# Fitting an antibody to a Veillonella phage repressor

This site poses a problem of mixed chemistry: small and hydrophobic side chains lie among lysines, glutamates and exposed backbone. A binder must bury the nonpolar surface without stranding the polar groups it covers. The target was a phage repressor protein from Veillonella, possibly a single domain of it, and the binder was an antibody Fv. All structures and effects described here are structural-model predictions, plausible but never measured.

Target: MDVQALKAKILSCGYNIVEFSDRVGIDRSTFYRRLDKDGNNFTIEEALRIKAVLSLTDSEAYSIFLSK

Starting design: VH: QVQLQESGPGLVKPSETLSLTCTVSGGSITENGNTWGWIRQPPGKGLEWIGSIYSNLRINYNPSLKSRVTISVDTSKNQFSLKMNSMTAADTAVYYCARFRFTLIYDSDNYNYLYEAYWGQGTLVTVSS VL: QSALTQPPSVSGAPGQRVAISCTGSSANIGGGYNVHWYQQLPRTAPKLLIYGNNKRPSGVPDRFSGSQSGTSASLVITGLQPEDEADYFCQSVEDNPVQRVFGTGTKVTVL

Predicted structure:
Amino acid sequence: MDVQALKAKILSCGYNIVEFSDRVGIDRSTFYRRLDKDGNNFTIEEALRIKAVLSLTDSEAYSIFLSK
Amino acid sequence: QVQLQESGPGLVKPSETLSLTCTVSGGSITENGNTWGWIRQPPGKGLEWIGSIYSNLRINYNPSLKSRVTISVDTSKNQFSLKMNSMTAADTAVYYCARFRFTLIYDSDNYNYLYEAYWGQGTLVTVSS
Amino acid sequence: QSALTQPPSVSGAPGQRVAISCTGSSANIGGGYNVHWYQQLPRTAPKLLIYGNNKRPSGVPDRFSGSQSGTSASLVITGLQPEDEADYFCQSVEDNPVQRVFGTGTKVTVL
Repeated sequence: MDVQALKAKILSCGYNIVEFSDRVGIDRSTFYRRLDKDGNNFTIEEALRIKAVLSLTDSEAYSIFLSK
Repeated sequence: QVQLQESGPGLVKPSETLSLTCTVSGGSITENGNTWGWIRQPPGKGLEWIGSIYSNLRINYNPSLKSRVTISVDTSKNQFSLKMNSMTAADTAVYYCARFRFTLIYDSDNYNYLYEAYWGQGTLVTVSS
Repeated sequence: QSALTQPPSVSGAPGQRVAISCTGSSANIGGGYNVHWYQQLPRTAPKLLIYGNNKRPSGVPDRFSGSQSGTSASLVITGLQPEDEADYFCQSVEDNPVQRVFGTGTKVTVL
């Protein structure tokens, strides 16, 4: 997945990473570990919550989570 | 094409409150991907970000200014505004409103990032007695 | 709280190459946050010149290029033209707290 795009989208919605992790219901240290692993460990449920909170289009969600 | 126009007084007395409005045309403040910012530039100096309002209506402020700045939005008028309390001579600057937009796009066989920045013309605010 | 350092000025003759550095930290450029570059002509608003470290908006000539490495970024202008005489600002972001951070600015003089 595209970690830089995810971080950019989080910031473009006005969240810091800590606030965002709380909003999506992922522990902050867990969220940072997911980012450090190129985001490959996000579950489908986590990705769907991220998509909802960021109001991602299907194309944007594909670009972040499913591209490569 | 999005266009932004700052409006407000060009002269403010020391200790008074600056009030500026940015009128947006050619796009909606709440359109996903948009970030609406206030930036200032003292004469002959660099750019200082004051704060931003996002399409989800969240607001972030420059920490050094946060205690005296309020940004607000009127979605029905497609406007966003800046109030800055306790103005001093050091606050004399050109004040810009701006639209920043980060979009992820799928282009044929490629994924691209699109970033856009459109600035108003700016308005000079002088703090003087 | 400007966090990005640029040289105050650079100069070159028409047709030459100039480079402008933008030095940040692990909190911004080194944290994987993109660098954008703005051109500001005298008495005008900044205009986006480079985004996402190295991408050009439509209408920006290919003699403008950007790069990023580590905690720093660079803007290179090749084939310098008289109309390139302007101020150039880099910009990045930080997330703790969320803020936009601008470079100190570089005046490009065409000799």

H: and L: mark heavy- and light-chain residues, and unprefixed residues belong to the target. Numbering is sequential along each chain. Each mutant was built from and compared with the reference, the best design up to that point.

## The heavy chain around Ser12 and Gly14

The first mutant had lysine in place of H:Tyr54 (CDR-H2) and tyrosine in place of H:Phe102 (CDR-H3). Predicted affinity fell sharply. The original rings had covered Ser12, Cys13 and Gly14, and Ala8 and Lys9, respectively. The mutant could not be placed reliably, so its contacts were unknown, though lysine would be a poor substitute for a flat ring lying across small residues.

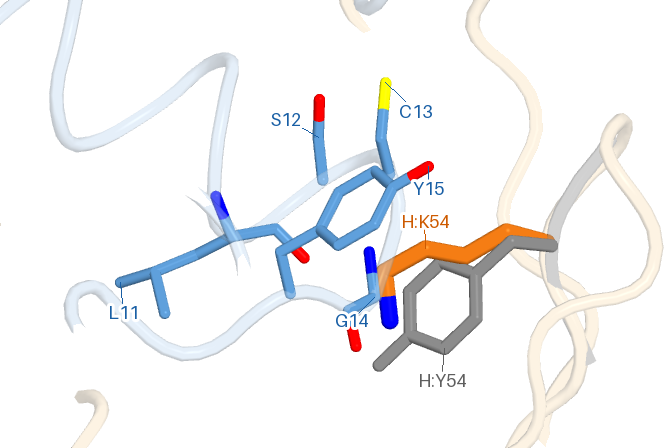
Lysine in place of H:Tyr54, laid onto the reference pose near Ser12, Cys13 and Gly14, with the old side chain gray, the new one orange and target residues blue. Only one of the repeated predictions is pictured each time, with dashes for its possible hydrogen bonds; the text follows the consensus of the predictions, so the two can differ.

Isoleucine in place of H:Thr35 (CDR-H1), threonine in place of H:Asn60 (CDR-H2) and phenylalanine in place of L:Tyr33 (CDR-L1) left predicted affinity about unchanged. H:Ile35 traded a hydrogen bond to the Ser12 backbone for nonpolar contact, position H:60 still only grazed Gly14, and L:Phe33 kept Leu11 but lost Lys7. Elsewhere, a hydrogen bond to Ser55 disappeared and one to Ile17 formed. Gains and losses may have cancelled, and the reference stayed.

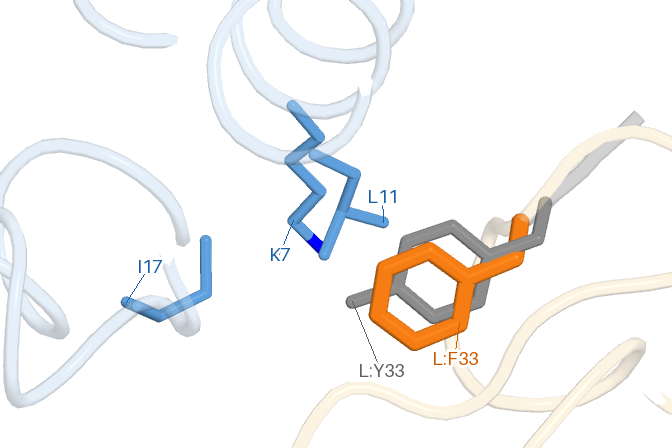
Phenylalanine in place of L:Tyr33, with Lys7, Leu11 and Ile17.

With serine in place of H:Tyr54, leucine in place of H:Asn60 and glutamine in place of H:Phe102, the antibody was expected to be a much weaker binder. No dependable complex emerged. Stripping both rings from the Ala8 to Gly14 stretch probably removed too much nonpolar cover.

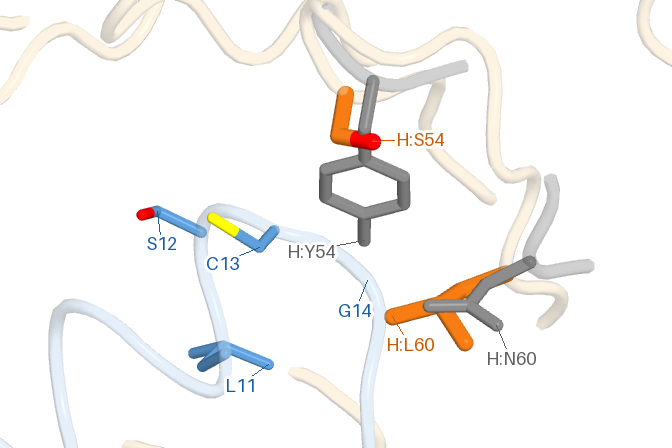
Serine in place of H:Tyr54 and leucine in place of H:Asn60, with Ser12, Cys13 and Gly14.

## CDR-H3 and the light chain along the first helix

Leucine in place of H:Phe102, valine in place of H:Leu104 (CDR-H3) and tyrosine in place of L:Arg100 (CDR-L3) were together expected to enhance affinity. H:Leu102 still covered Ala8 and Lys9, and its backbone now hydrogen-bonded to Lys9. H:Val104 kept Glu60 but gave up Ile64, while neither residue at L:100 touched the target consistently. Smaller side chains may have let CDR-H3 settle better, although no substitution was tested alone. This mutant became the reference.

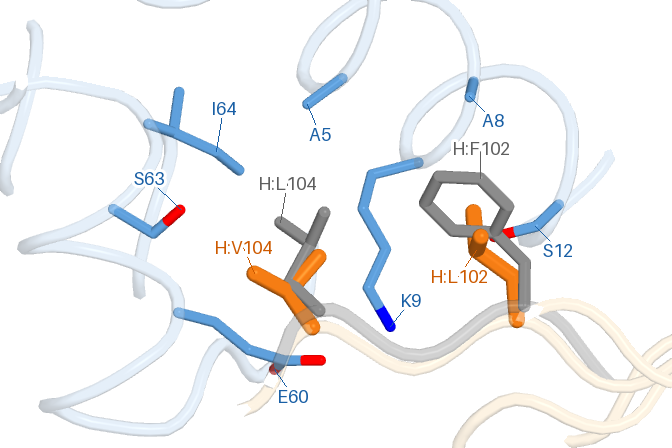
Leucine in place of H:Phe102 and valine in place of H:Leu104, with Ala8, Lys9, Glu60 and Ile64.

The next mutant combined glutamate in place of H:Thr103 (CDR-H3) with histidine in place of L:Asp95 and asparagine in place of L:Val98 (both CDR-L3). It was expected to reduce affinity greatly, and its position on the target was uncertain. H:Thr103 had lain near Glu60, which could repel a new carboxylate. L:Asp95 had held Asn16 through a backbone hydrogen bond, and L:Val98 had touched Asn16 and Leu11, the latter a poor partner for a polar amide.

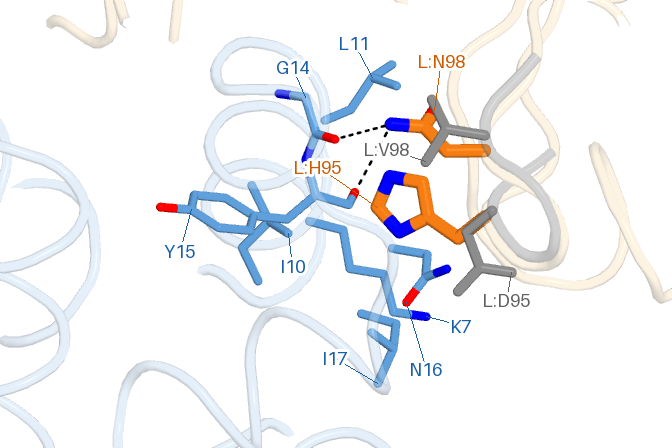
Asparagine in place of L:Val98 and histidine in place of L:Asp95, with Leu11, Asn16 and Ile17.

Predicted affinity rose with methionine in place of both L:Asn34 (CDR-L1) and L:Val93 (CDR-L3). L:Met34 gave up a hydrogen bond to Gln4 but lay against both Gln4 and Ala8, while L:Met93 maintained contact with Leu11. Broader nonpolar coverage of the helix plausibly helped. Both methionines were carried into the new reference.

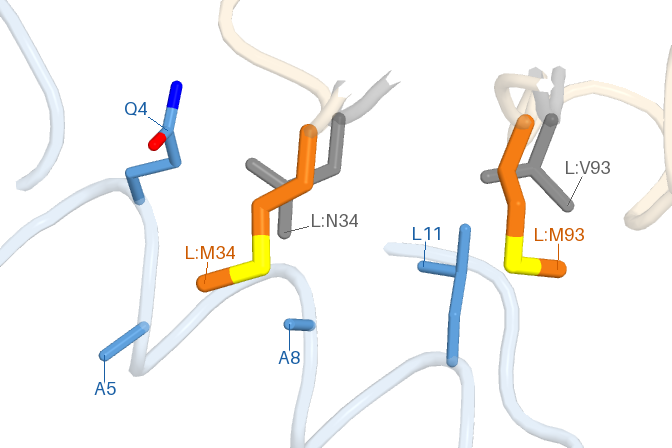
Methionine in place of L:Asn34 and L:Val93, with Gln4, Ala8 and Leu11.

## CDR-H1, CDR-L1 and their charged surroundings

Serine in place of H:Asn32 and valine in place of H:Thr35, both in CDR-H1, made little difference to predicted affinity. The hydrogen bonds to the Ser55 and Ser12 backbones vanished: serine hardly reached Ser55, and valine simply rested against Ser12. These bonds therefore seemed dispensable, perhaps because water could replace them. The reference was retained.

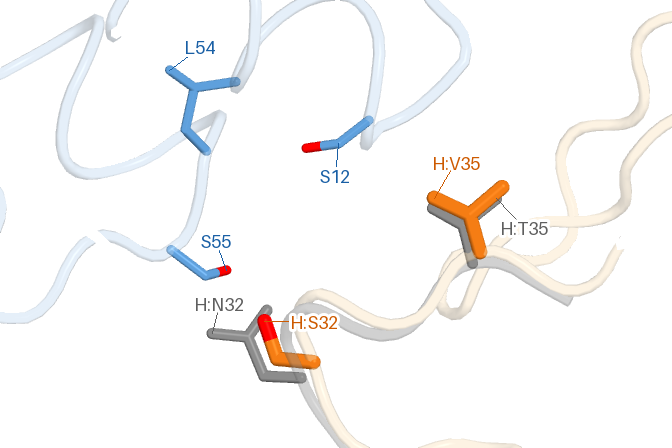
Valine in place of H:Thr35 and serine in place of H:Asn32, with Ser12 and Ser55.

A CDR-L1 mutant with leucine in place of L:Gly32 and arginine in place of L:Tyr33 was expected to be a far weaker binder. Leucine touched Gln4 and Lys7 but lost glycine's backbone hydrogen bond to Gln4. Arginine put a positive charge beside Lys7, where tyrosine had covered Lys7 and Leu11. The L:Gly31 backbone bond to Lys7 also broke, suggesting that repulsion and added bulk unseated the loop.

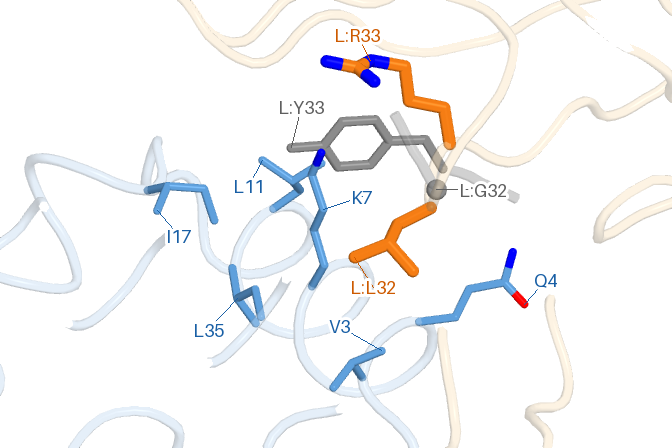
Arginine in place of L:Tyr33 and leucine in place of L:Gly32, with Gln4, Lys7 and Leu11.

Lysine in place of H:Asn32, valine in place of H:Arg58 (CDR-H2) and alanine in place of H:Val104 brought a steep fall in predicted affinity. The model found no convincing arrangement. Arginine had contacted Gly14 and Tyr15 and formed a salt bridge with Glu19, which valine could not reproduce. That was a likely cost, though changes beside Ser55 and Glu60 may have added to it.

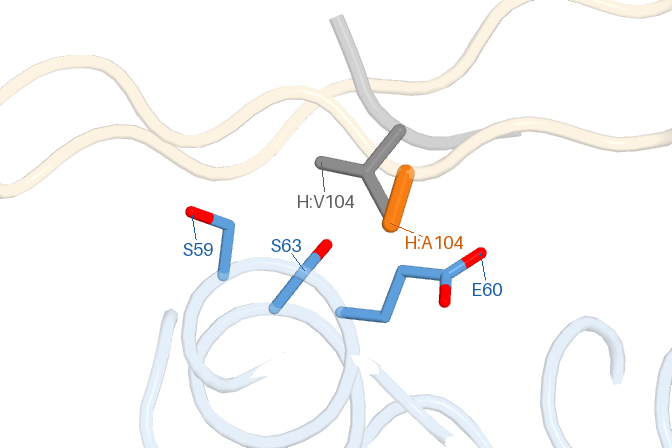
Alanine in place of H:Val104, laid onto the reference pose, with Ser59, Glu60 and Ser63.

## The helix face and the loop beyond it

Phenylalanine in place of H:Leu102, tyrosine in place of H:Val104 and aspartate in place of L:Met34 were expected to reduce affinity substantially. Yet H:Phe102 added Ala5 to its neighbors, and L:Asp34 hydrogen-bonded to Gln4. H:Tyr104 left Glu60 to bond with Asp2 and touch Ala5, Ser63 and Ile64. These contacts did not explain the loss, although two rings might have crowded CDR-H3.

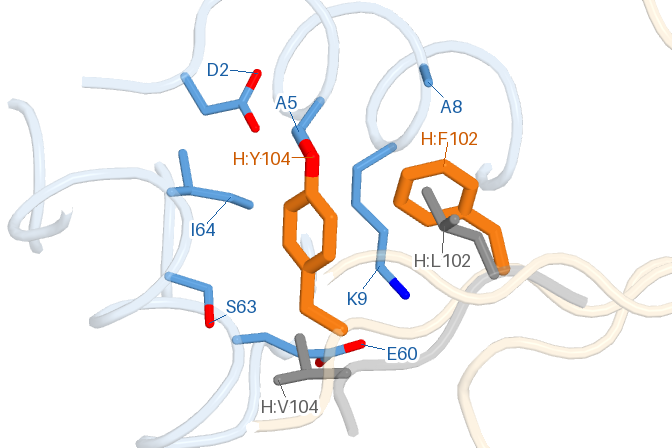
Tyrosine in place of H:Val104 and phenylalanine in place of H:Leu102, with Asp2, Ala5, Lys9, Glu60 and Ile64.

Predicted affinity fell with arginine in place of H:Tyr54 and lysine in place of L:Tyr33. The antibody adopted another orientation. H:Arg54 bonded to the Ser12 backbone instead of covering Ser12 to Gly14, and L:Lys33 abandoned Lys7 and Leu11 for Cys13, Gly14 and Tyr15. The flexible cations apparently could not preserve the fit of the rings.

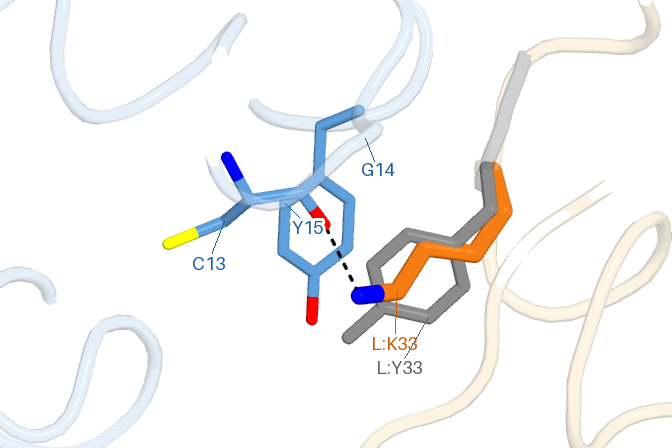
Lysine in place of L:Tyr33, with the old binder laid onto the new pose near Cys13, Gly14 and Tyr15.

Asparagine in place of L:Met34, threonine in place of L:Met93 and tyrosine in place of L:Asp95 gave what was expected to be a much weaker binder. Asparagine only brushed Gln4 and Ala8, and threonine set a more polar side chain against Leu11. Tyrosine kept Leu11 but lost Asn16 and Ile17. The light chain's hold seemed to loosen at both ends of the helix.

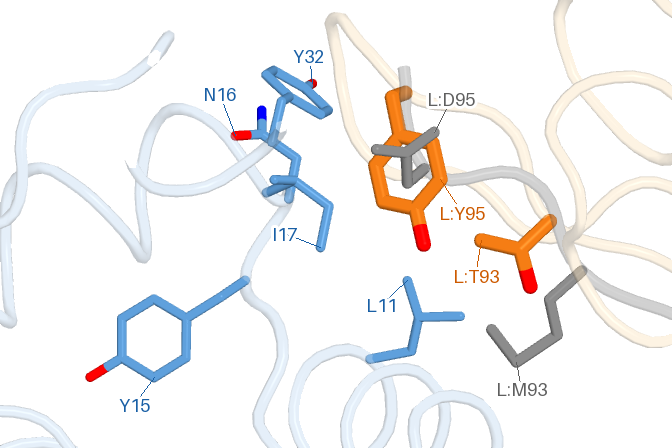
Tyrosine in place of L:Asp95 and threonine in place of L:Met93, with Leu11, Asn16 and Ile17.

Valine in place of H:Leu102, paired with lysine in place of L:Asp95, lowered predicted affinity sharply. The antibody slid across the target: H:Val102 moved from Ala8 and Lys9 to Leu11, and L:Lys95 left the Asn16 region for the backbone of Ala52 and Val53. CDR-L1 lost contacts with Gln4 and Lys7. Either the shorter side chain or the reversed charge could have caused the displacement.

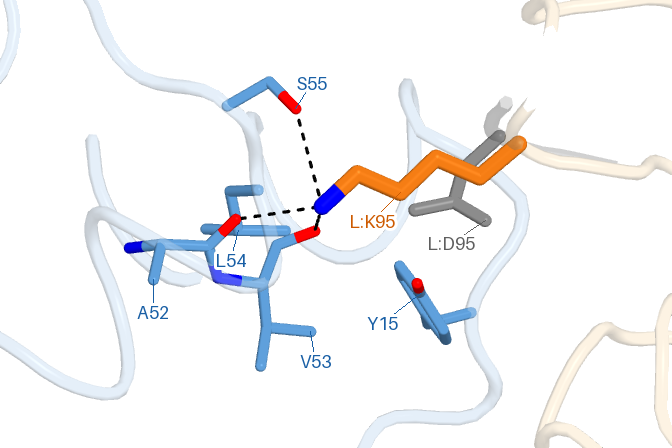
Lysine in place of L:Asp95, with the old binder laid onto the new pose near Ala52 and Val53.

## CDR-H2 and the neighboring loops

Tryptophan in place of H:Tyr54 and glutamine in place of L:Gly31 (CDR-L1) were expected to reduce affinity. Tryptophan covered the same Ser12 to Gly14 stretch, and glutamine preserved the backbone bond to Lys7. H:Ser55 even gained hydrogen bonds to Ser12, though L:Asp95 lost Ile17. The contacts offered no clear reason for the decline.

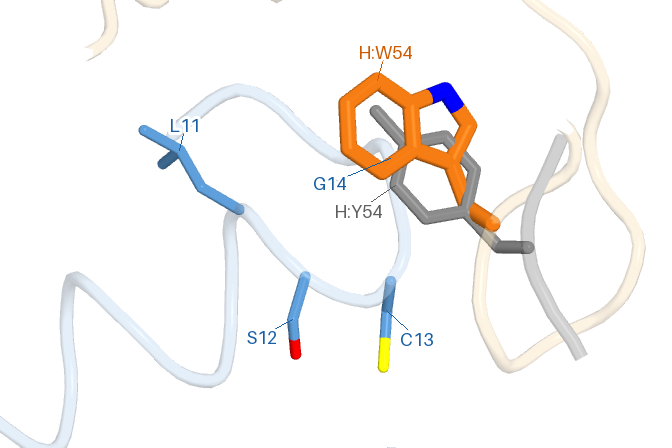
Tryptophan in place of H:Tyr54, with Ser12, Cys13 and Gly14.

With histidine in place of H:Asn56 (CDR-H2) and leucine in place of H:Val104, predicted affinity dropped greatly. Histidine lost asparagine's hydrogen bond to the Cys13 backbone, while leucine reached beyond Glu60 to Ala5, Lys9 and Ile64. The H:Asn32 bond to Ser55 and the L:Val98 contact with Leu11 also disappeared. Since the starting design had accommodated H:Leu104, histidine was the likelier main cause.

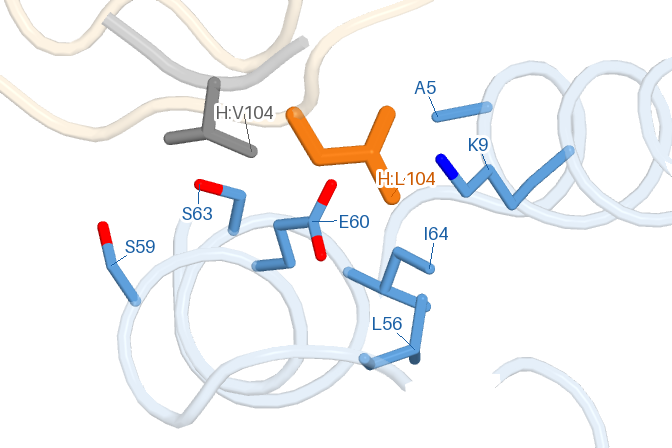
Leucine in place of H:Val104, with Ala5, Lys9, Glu60 and Ile64.

The mutant carrying phenylalanine in place of H:Leu102 and tyrosine in place of L:Asp95 was expected to be a weaker binder. Phenylalanine reproduced leucine's contacts with Ala8 and Lys9, whereas tyrosine retained Ile17 but lost Leu11 and Asn16. The visible loss lay in CDR-L3, though the two substitutions were not separated.

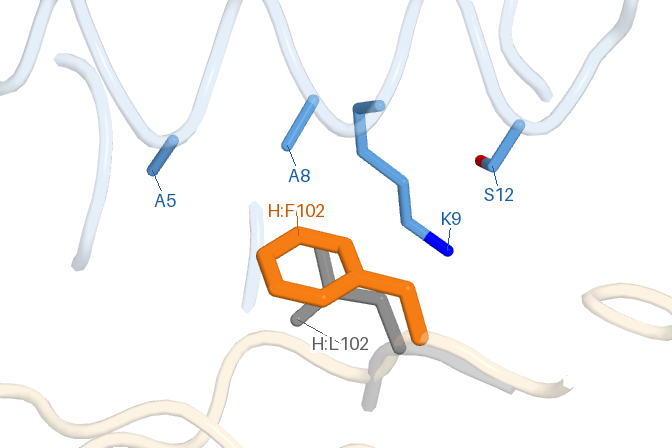
Phenylalanine in place of H:Leu102, with Ala8, Lys9 and Ser12.

Aspartate in place of L:Met34 and valine in place of L:Met93 were expected to enhance affinity. Aspartate gave up Ala8 but hydrogen-bonded to Gln4, and valine stayed against Leu11. CDR-H3 gained contacts with Ser12 and Ser67, despite bringing H:Asp107 near the like-charged Asp2. Backbone bonds to Lys9 and Gln4 were lost, as was the L:Tyr33 contact with Lys7.

This mutant became the reference. It differed from the earlier reference bearing L:Asn34 and L:Val93 only at L:34, so the predictions favored aspartate over asparagine there, perhaps because a carboxylate accepts the Gln4 hydrogen bond more strongly.

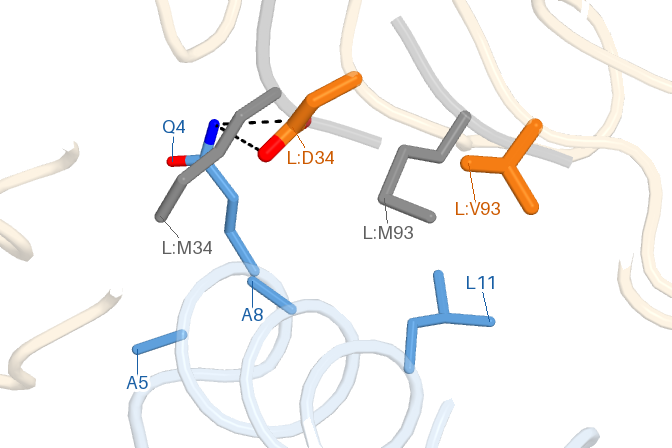
Aspartate in place of L:Met34 and valine in place of L:Met93, with Gln4, Ala8 and Leu11.

Phenylalanine in place of both H:Tyr54 and L:Asp95, with lysine in place of H:Arg58, produced a large fall in predicted affinity. H:Phe54 still covered Ser12 to Gly14, and lysine kept the Glu19 salt bridge while exchanging Tyr15 for Gly14. L:Phe95 spread over Leu11, Tyr15, Asn16 and Ile17 but lost the backbone bond to Asn16. Contacts with Ser55, Ala5 and Tyr62 also went. The extra nonpolar contact apparently did not compensate, though the size of the fall remained unexplained.

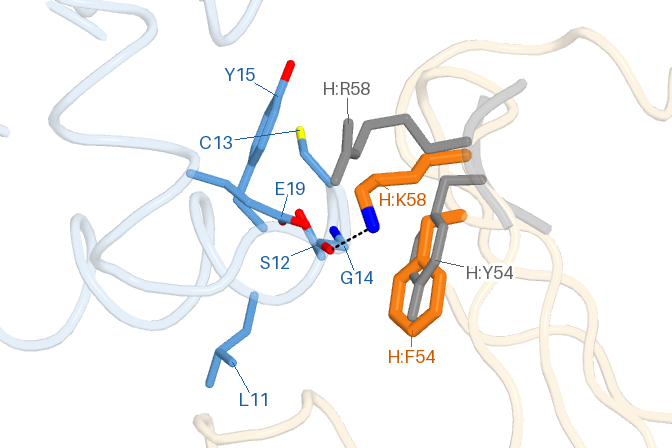
Phenylalanine in place of H:Tyr54 and lysine in place of H:Arg58, with Ser12, Gly14, Tyr15 and Glu19.

## The interface as a whole

The best design overall carried H:Leu102, H:Val104, L:Asp34 and L:Tyr100 as its changes from the start. It was expected to be a far stronger binder than the starting antibody, and its interface was modelled with confidence.

Final design: VH: QVQLQESGPGLVKPSETLSLTCTVSGGSITENGNTWGWIRQPPGKGLEWIGSIYSNLRINYNPSLKSRVTISVDTSKNQFSLKMNSMTAADTAVYYCARFRLTVIYDSDNYNYLYEAYWGQGTLVTVSS VL: QSALTQPPSVSGAPGQRVAISCTGSSANIGGGYDVHWYQQLPRTAPKLLIYGNNKRPSGVPDRFSGSQSGTSASLVITGLQPEDEADYFCQSVEDNPVQYVFGTGTKVTVL

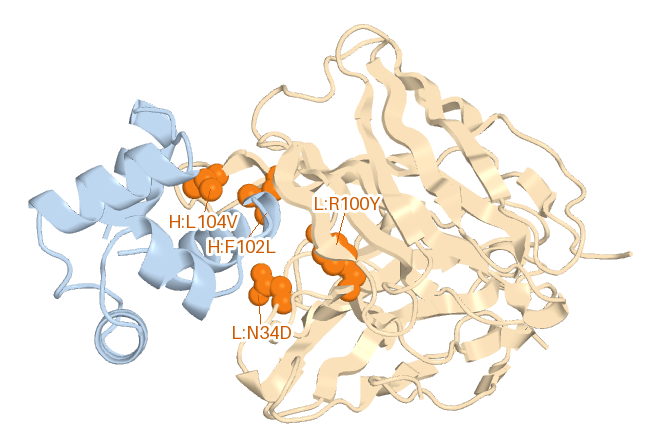
The whole final complex, with the target pale blue, the binder pale orange and side chains that differ from the start as orange spheres.

The predictions favored moderate-sized aliphatic side chains along the helices: leucine at H:102 over Ala8, Lys9 and Ser12, valine at H:104 near Glu60 and Ile64, and valine or methionine at L:93 against Leu11. They favored tyrosine at H:54 across Ser12 to Gly14, and an uncharged ring at L:33 beside Leu11.

Around that core, the preferred polar partners were L:Asp34 for Gln4, H:Asn56 for the Cys13 backbone, H:Arg58 for Tyr15 and Glu19, and L:Asp95 beside Asn16. H:32, H:35 and H:60 appeared more tolerant.

The predictions argued against positive charge near Lys7, added bulk at the CDR-L1 glycines, two rings at H:102 and H:104, and replacing H:Tyr54 or L:Asp95. Each of these warnings rested on combined substitutions, so the individual costs remained uncertain.